The target was a DUF3888 domain-containing protein from a hydrothermal vent metagenome: MMKLLFIFFISTYLSVASAEQVVPSHVPVAVSDVKTYRIGKYIVKIIEYNTRAEDQLVMELFVPPEYKFIQRRVINKINVNIYGKDQVQDFRDTAGVFFKNIKVEEEIIKFQVEFYVRRGSGYYISECVVDVNSGSLPEPVCRHIPEDE

The starting design was a 78-residue minibinder: SILLKILKRIVRIMQRTKEKEGHPLTLSDVKYVIANFYDIPVDDPGVDIIIELLQENGYIKIFPSEDVDDSPVIIKNV

Modelled complex:
């Protein structure tokens, strides 16, 4: 009994593995934009994802001339203080999340996150910064941008 | 009305999705936006109800296609 189940499991696994003969895409389908910035002596790639299951912003840090990979930071949630209360905005728990105004000023990466709540009319815009000055990609520091009321 | 505010929010999310993806939305895309907004399955009858309300209020127009899920959807910004 046990040996027959083990053989069946191995056979099933091998069949699934060998059935895939597709050349993999170099760019994940969820990626909507890739921009490259020179920041001091570093190269930063900012990779925007736009599918529902992979709402995130990814930053990758490299050092020329060999373009040595140093660090990857996945931003799929942010910490913000909204009216004195610290909150976590998780991009998987949203009716929609959109990145905008992504820019680099000196050694600071700035971007905005437009966050829509489920089952309601509320949304929030947060401004986030990533300071590359220390040669790394730290956790973004984000603040809530109040809309006109 | 609260319903109209919610419908307009769904339209806004559809607009932002279209802008980010850089192509017109299909009926399948619209169903996904609605299902995600309510955190319900895409084949839930409530999804079809919201689509009907969006059309009745003039917020979207759906064009016929051989595959209904590939039907183009135009967002009416009035």
């Amino acid at each position: 009994m046990m040996k027959l189940l083990f053989i069946f499991f191995i056979s099933t696994y091998l069949s699934v593995a060998s059935a895939e003969q597709v050349v993999p895409s170099h760019v994940p389908v969820a990626v909507s934009d890739v921009k490259t910035y020179r920041i001091g002596k570093y190269i930063v790639k900012i990779i925007e994802y736009n599918t529902r299951a992979e709402d995130q912003l990814v930053m990758e840090l490299f050092v020329p001339p060999e373009y040595k990979f140093i660090q990857r930071r996945v931003i799929n949630k942010i910490n913000v203080n909204i009216y004195g209360k610290d909150q976590v905005q998780d991009f998987r728990d949203t009716a929609g999340v959109f990145f905008k105004n992504i820019k680099v000023e000196e050694e600071i990466i700035k971007f905005q996150v437009e966050f829509y709540v489920r089952r309601g009319s509320g949304y929030y815009i947060s401004e986030c910064v990533v300071d590359v000055n220390s040669g790394s990609l730290p956790e973004p520091v984000c603040r809530h941008i109040p809309e006109d009321e | 009305s609260i319903l109209l505010k919610i419908l307009k929010r769904i339209v806004r999310i559809m607009q932002r999705t279209k802008e980010k993806e850089g192509h017109p939305l299909t009926l399948s895309d619209v169903k996904y936006v609605i299902a995600n907004f309510y955190d319900i399955p895409v084949d839930d009858p409530g999804v079809d109800i919201i689509i009907e309300l969006l059309q009745e209020n003039g917020y979207i127009k759906i064009f016929p296609s051989e595959d209904v899920d590939d039907s183009p959807v135009i967002i009416k910004n009035v």

The site combined target strands bearing Ala95, Phe98, Glu114 and Tyr116 with two loops, Asn50 to Arg52 and Val117 to Tyr123. The binder's first helix lay against the aromatic side chains, while its second reached Arg52, Ala95, Arg118 and Arg119. All structures and outcomes here were computed, and only experiments could confirm them. Each design was compared with its parent, the best design up to that point.

## Design 1

Lys20→Leu + Phe37→Trp was far inferior to the parent by the score. Binder Lys20, in helix 1, had formed a salt bridge with target Glu48, while Phe37, in helix 2, had rested against target Ala95, Arg119 and Gly120. The mutant could not be placed reliably, so lost charge and added bulk were only possible explanations.

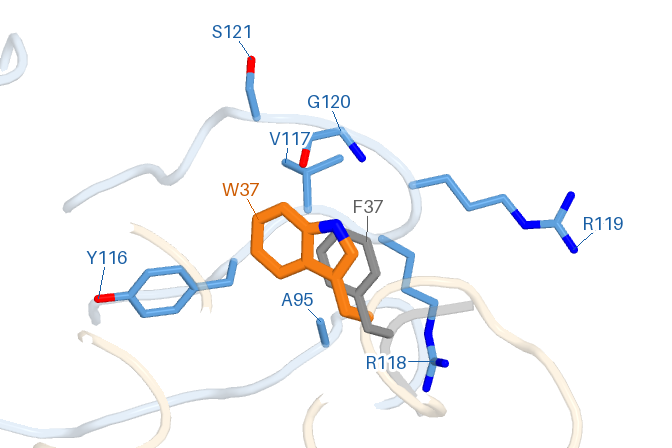
Phe37→Trp near target Ala95, Arg119 and Gly120, with the old side chain gray, the new one orange and target residues blue. Here and below, any dashes link polar atoms that lie close in one sampled model; the discussion ignores those that don't recur across predictions.

## Design 2

By the score, Thr17→Asp + Phe37→Tyr was greatly inferior. Binder Thr17, in helix 1, had only grazed target Phe98. A carboxylate beside that nonpolar ring may have been costly, but no dependable complex emerged to show the effect of either mutation.

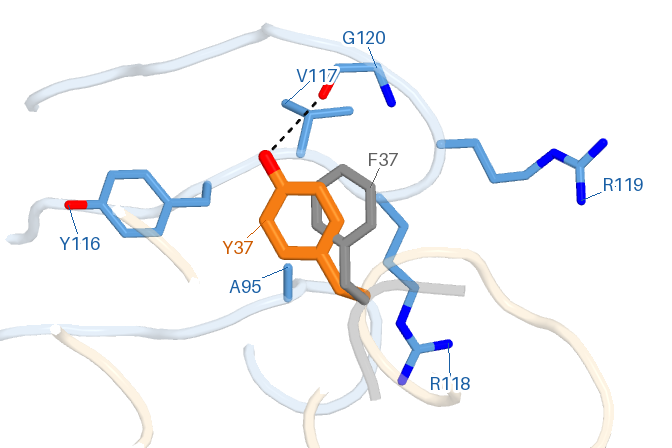
Phe37→Tyr beside target Ala95 and Tyr116 to Gly120.

## Design 3

Asn36→Asp + Phe37→Leu proved far inferior. In helix 2, binder Asn36 had hydrogen-bonded to target Arg118 and the backbone of Thr94 and Ala95. Aspartate lacks the amide's donor group and leucine the flat ring of phenylalanine. Either loss could have mattered, though the new binding mode was uncertain.

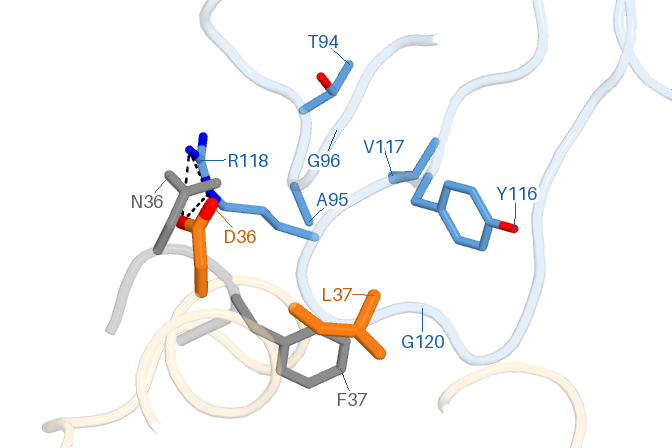
Asn36→Asp + Phe37→Leu with target Thr94, Ala95 and Arg118.

## Design 4

The score rated Tyr32→Arg + Asn36→Glu inferior. Binder Tyr32, in helix 2, had leaned on target Arg52, whereas arginine found no lasting partner, perhaps because like charges repel. Binder Glu36 formed salt bridges with target Arg52 and Arg118 but gave up the bonds to Thr94 and Ala95. Binder Asp29 also lost its bridge to Arg52.

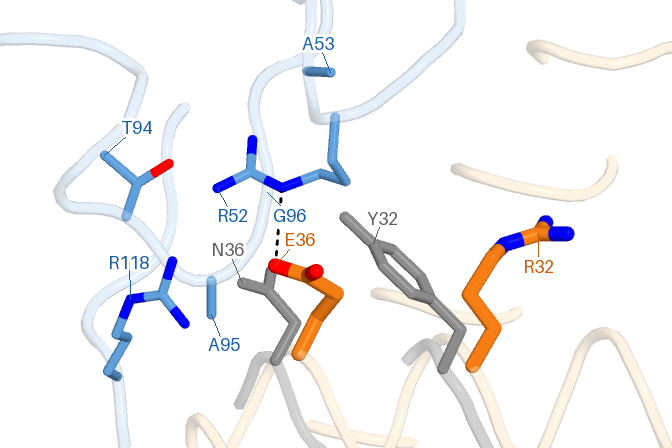
Tyr32→Arg + Asn36→Glu with target Arg52, Ala95 and Arg118.

## Design 5

Arg16→Gln + Phe37→Leu came out far inferior. Binder Arg16, in helix 1, had touched target Phe98 and paired with Glu114, a salt bridge that neutral glutamine cannot make. Without a trustworthy model of the complex, the cause remained open.

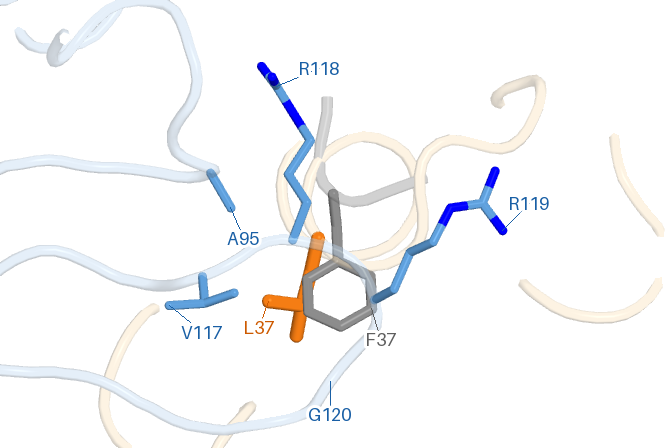
Phe37→Leu near target Ala95, Arg119 and Gly120.

## Design 6

Lys5→Ala + Ile6→Gln was superior by the score and became the parent. Both positions lay early in helix 1. Residue 5 only brushed target Ser121 before and after. Ile6 had lacked a stable target contact, but Gln6 lay against target Arg119 and hydrogen-bonded to its backbone.

Farther along the helix, binder Ile13 gained target Phe98, and binder Thr17 and Glu21 reached target Thr51. An amide suits exposed loop backbone, making glutamine the likelier contributor, although neither mutation was tested alone.

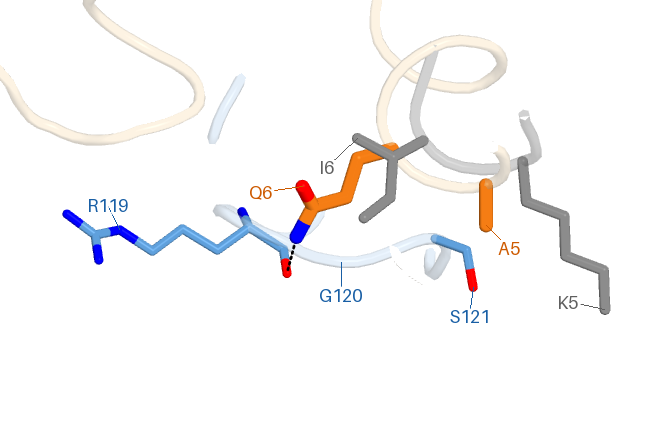
Lys5→Ala + Ile6→Gln beside target Arg119, Gly120 and Ser121.

## Design 7

Against the new parent, Tyr32→Asp + Asp39→Gln was inferior. The short Asp32 scarcely reached target Arg52, despite its complementary charge. In the loop after helix 2, binder residue 39 traded a salt bridge with target Arg118 for a hydrogen bond to Arg119. Binder Thr17 and Glu21 also lost contacts with target Thr51.

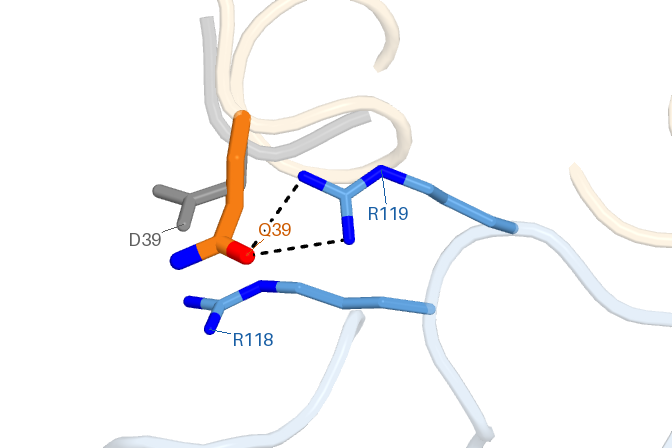
Asp39→Gln with target Arg118 and Arg119.

## Design 8

Ile13→Met + Phe37→Trp was inferior by a wide margin. In helix 1, Met13 kept target Ala95 and Tyr116 but lost Phe98. Trp37 retained the backbone bond to target Arg119 while shifting from Ala95 to Tyr116. These altered shapes may have disturbed the fit at the nonpolar center of the interface.

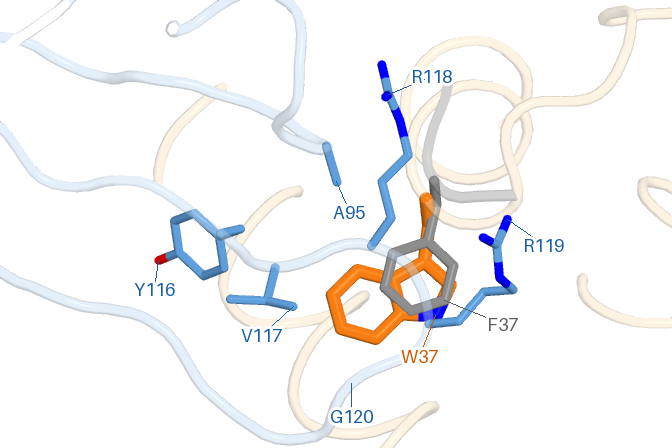
Phe37→Trp among target Ala95, Tyr116, Arg119 and Gly120.

## Design 9

With Arg12→Glu + Phe37→Leu, the design was far inferior by the score. Reversing the charge at helix 1 position 12 removed a salt bridge to target Glu114 and a hydrogen bond to Tyr116. Leu37 touched only target Ala95, and binder Gln6 let go of Arg119, suggesting a looser hold on that target loop.

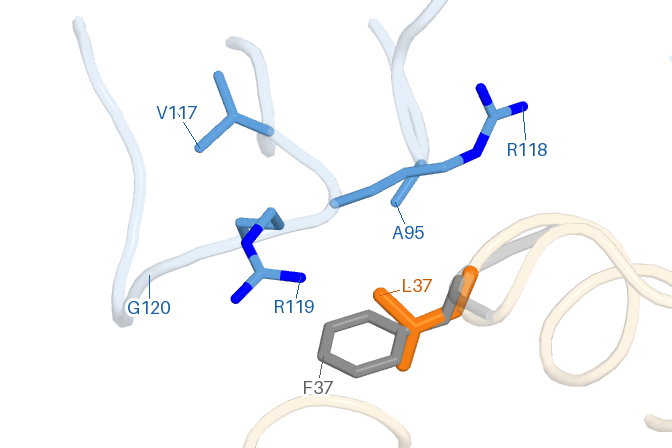
Phe37→Leu beside target Ala95 and Val117 to Gly120.

## Design 10

Ile13→Trp + Tyr38→Glu ranked far inferior. Binder Ile13 had nestled among target Ala95, Phe98 and Tyr116, where tryptophan may have been too large. Tyr38, in helix 2, had bonded to target Arg119 through its own backbone. The mutant's placement was too uncertain to interpret.

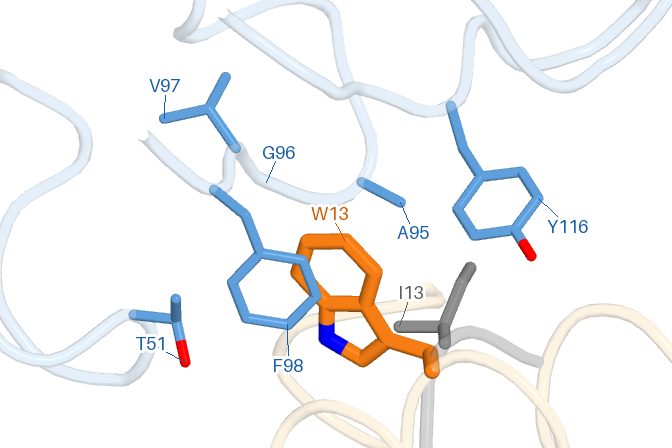
Ile13→Trp among target Ala95, Phe98 and Tyr116.

## Design 11

The pair Gln6→Tyr + Asn36→Asp was greatly inferior. Tyr6 preserved the contacts with target Arg119 and added Gly120. Asp36 kept only its backbone bond to target Arg118, losing Thr94 and Ala95. An unpaired charge beside the target backbone was a plausible cost, though tyrosine could also have contributed.

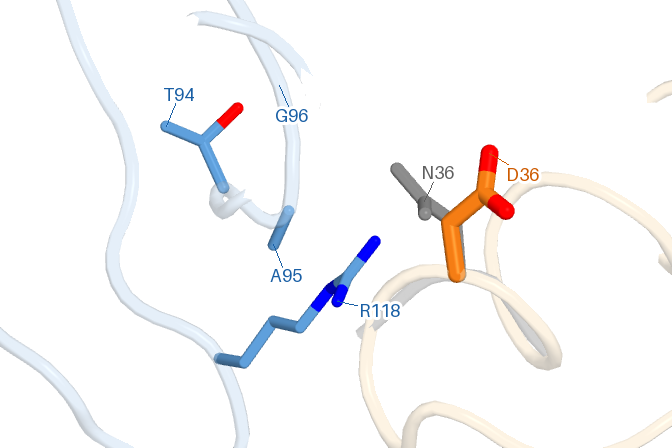
Asn36→Asp near target Thr94, Ala95 and Arg118.

## Design 12

By the score, Arg16→Gln + Phe37→Asn was inferior. Gln16 exchanged the salt bridge with target Glu114 for a hydrogen bond to Lys100. Asn37 kept target Ala95 and the backbone bond to Arg119 but no longer covered Arg119 and Gly120, probably because a small amide offers less surface than a ring.

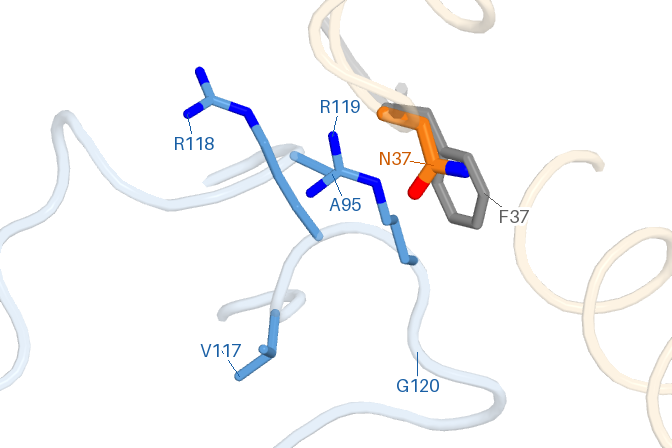
Phe37→Asn with target Ala95, Arg119 and Gly120.

## Design 13

Ile13→Leu + Asp39→Glu turned out far inferior. Leu13 met the same target residues as isoleucine, and Glu39 added a salt bridge to target Arg119. Those contacts did not explain so large a drop, although elsewhere binder Thr17 and Glu21 lost contacts with target Thr51.

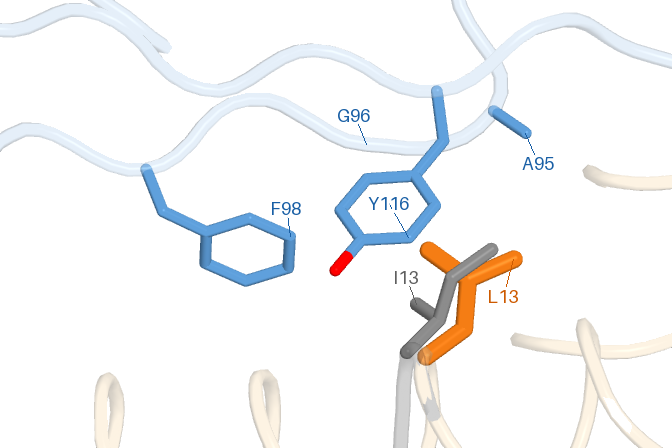
Ile13→Leu with target Ala95, Phe98 and Tyr116.

## Design 14

Lys20→Arg + Phe37→Tyr was comparable to the parent and was not kept. Lys20 had bonded to the backbone of target Tyr49, whereas Arg20 bonded to that of Val97 and lay along Asn50, Thr51 and Phe98. Tyr37 kept the phenylalanine's contacts and added a bond to the target's Gly120 backbone. Losses at binder Gln6, Thr17 and Glu21 may have offset these gains.

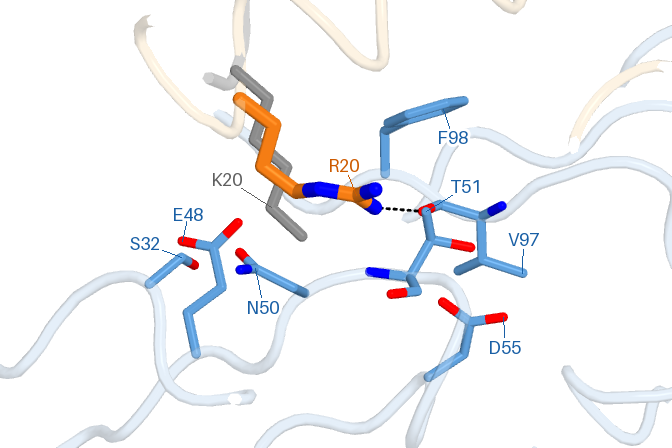
Lys20→Arg near target Asn50, Thr51, Val97 and Phe98.

## Design 15

The score rated Arg9→Thr + Asn36→Thr superior, and both mutations were carried forward. In helix 1, Thr9 stayed against target Tyr116 and Ser121, left Tyr123, and bonded to the backbone of Gly122 instead of Ser121. Thr36 replaced the asparagine's hydrogen bonds with simple packing against target Ala95, so those bonds were dispensable here. Compact, neutral side chains may have fitted more easily, but their separate effects were unknown.

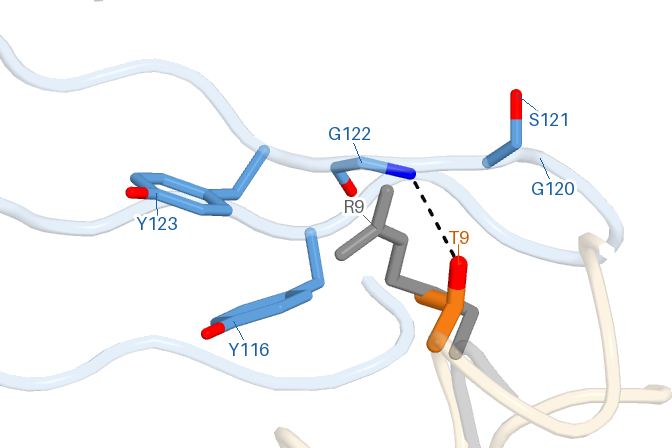
Arg9→Thr with target Tyr116, Ser121, Gly122 and Tyr123.

## Design 16

Thr17→Ile + Asp39→Trp left the score about level, so the parent stood. Ile17 kept target Thr51 and added Phe98, while Trp39 stayed against target Arg118 without the salt bridge. Extra nonpolar contact may have balanced the lost charge pair.

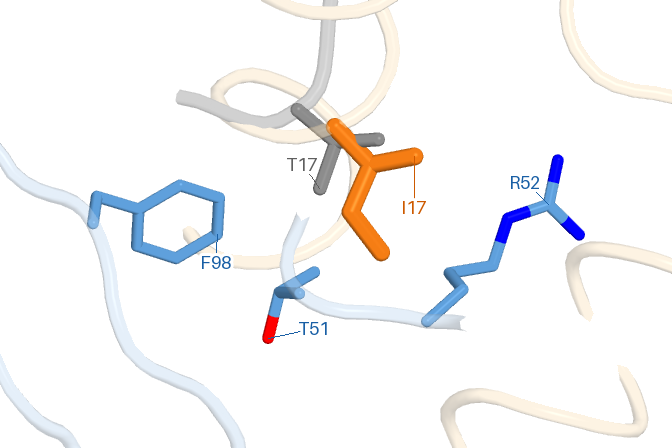
Thr17→Ile near target Thr51, Arg52 and Phe98.

## Design 17

Arg12→Gln + Arg16→Lys was roughly equivalent and was not adopted. Gln12 retained only packing against target Tyr116, while Lys16 still touched Phe98 and paired with Glu114. Binder Lys20 gained target Gln56 and Phe98. In this setting, a single positive partner for Glu114 appeared sufficient.

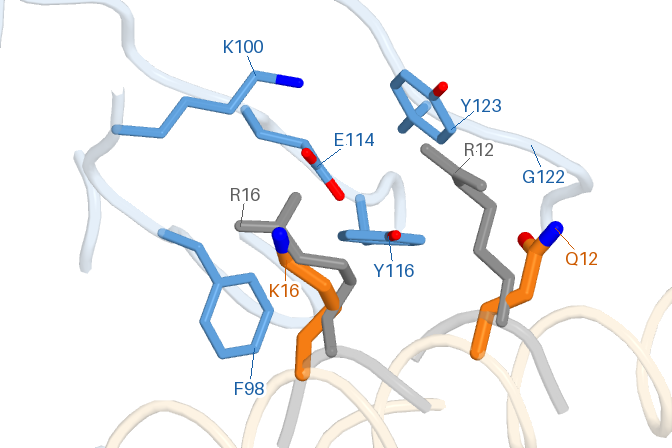
Arg12→Gln + Arg16→Lys with target Phe98, Glu114 and Tyr116.

## The resulting binder

Design 15 was the best overall and far superior to the start by the score. It carried Lys5→Ala + Ile6→Gln + Arg9→Thr + Asn36→Thr, and its interface was predicted with confidence.

Its sequence was: SILLAQLKTIVRIMQRTKEKEGHPLTLSDVKYVIATFYDIPVDDPGVDIIIELLQENGYIKIFPSEDVDDSPVIIKNV

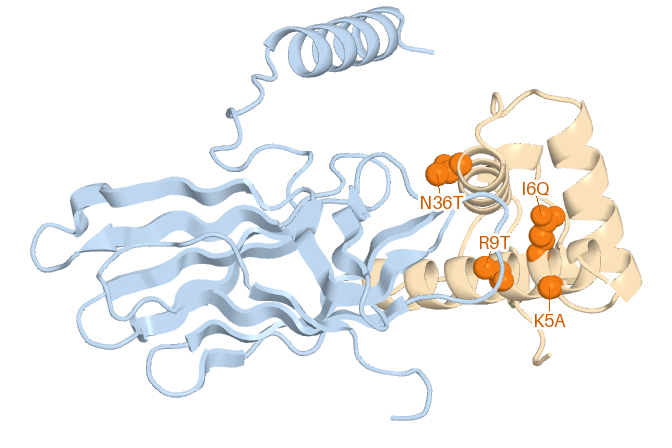
The final complex, with the target pale blue, the binder pale orange and side chains that differ from the start as orange spheres.

The predictions favored a nonpolar center, with binder Ile13 against target Ala95, Phe98 and Tyr116, and binder Phe37 against Ala95, Arg119 and Gly120. Around it they favored neutral side chains: Gln6 and Thr9 bonding to the target's loop backbone, and Thr36 on Ala95. The best models also kept a positive residue facing target Glu114, and binder Asp29 and Tyr32 at target Arg52. Binder Asp39 paired with target Arg118, though tryptophan was tolerated there alongside Ile17.

Because mutations came in pairs, the cautions were inferences. The predictions disfavored every design that replaced binder Ile13 or Tyr32, put an acid at position 12, 17 or 36, or put leucine, tryptophan or asparagine at 37, where tyrosine was tolerated in one pairing only. Despite the target's arginine-rich loops, they favored close fit and neutral contacts over added negative charge.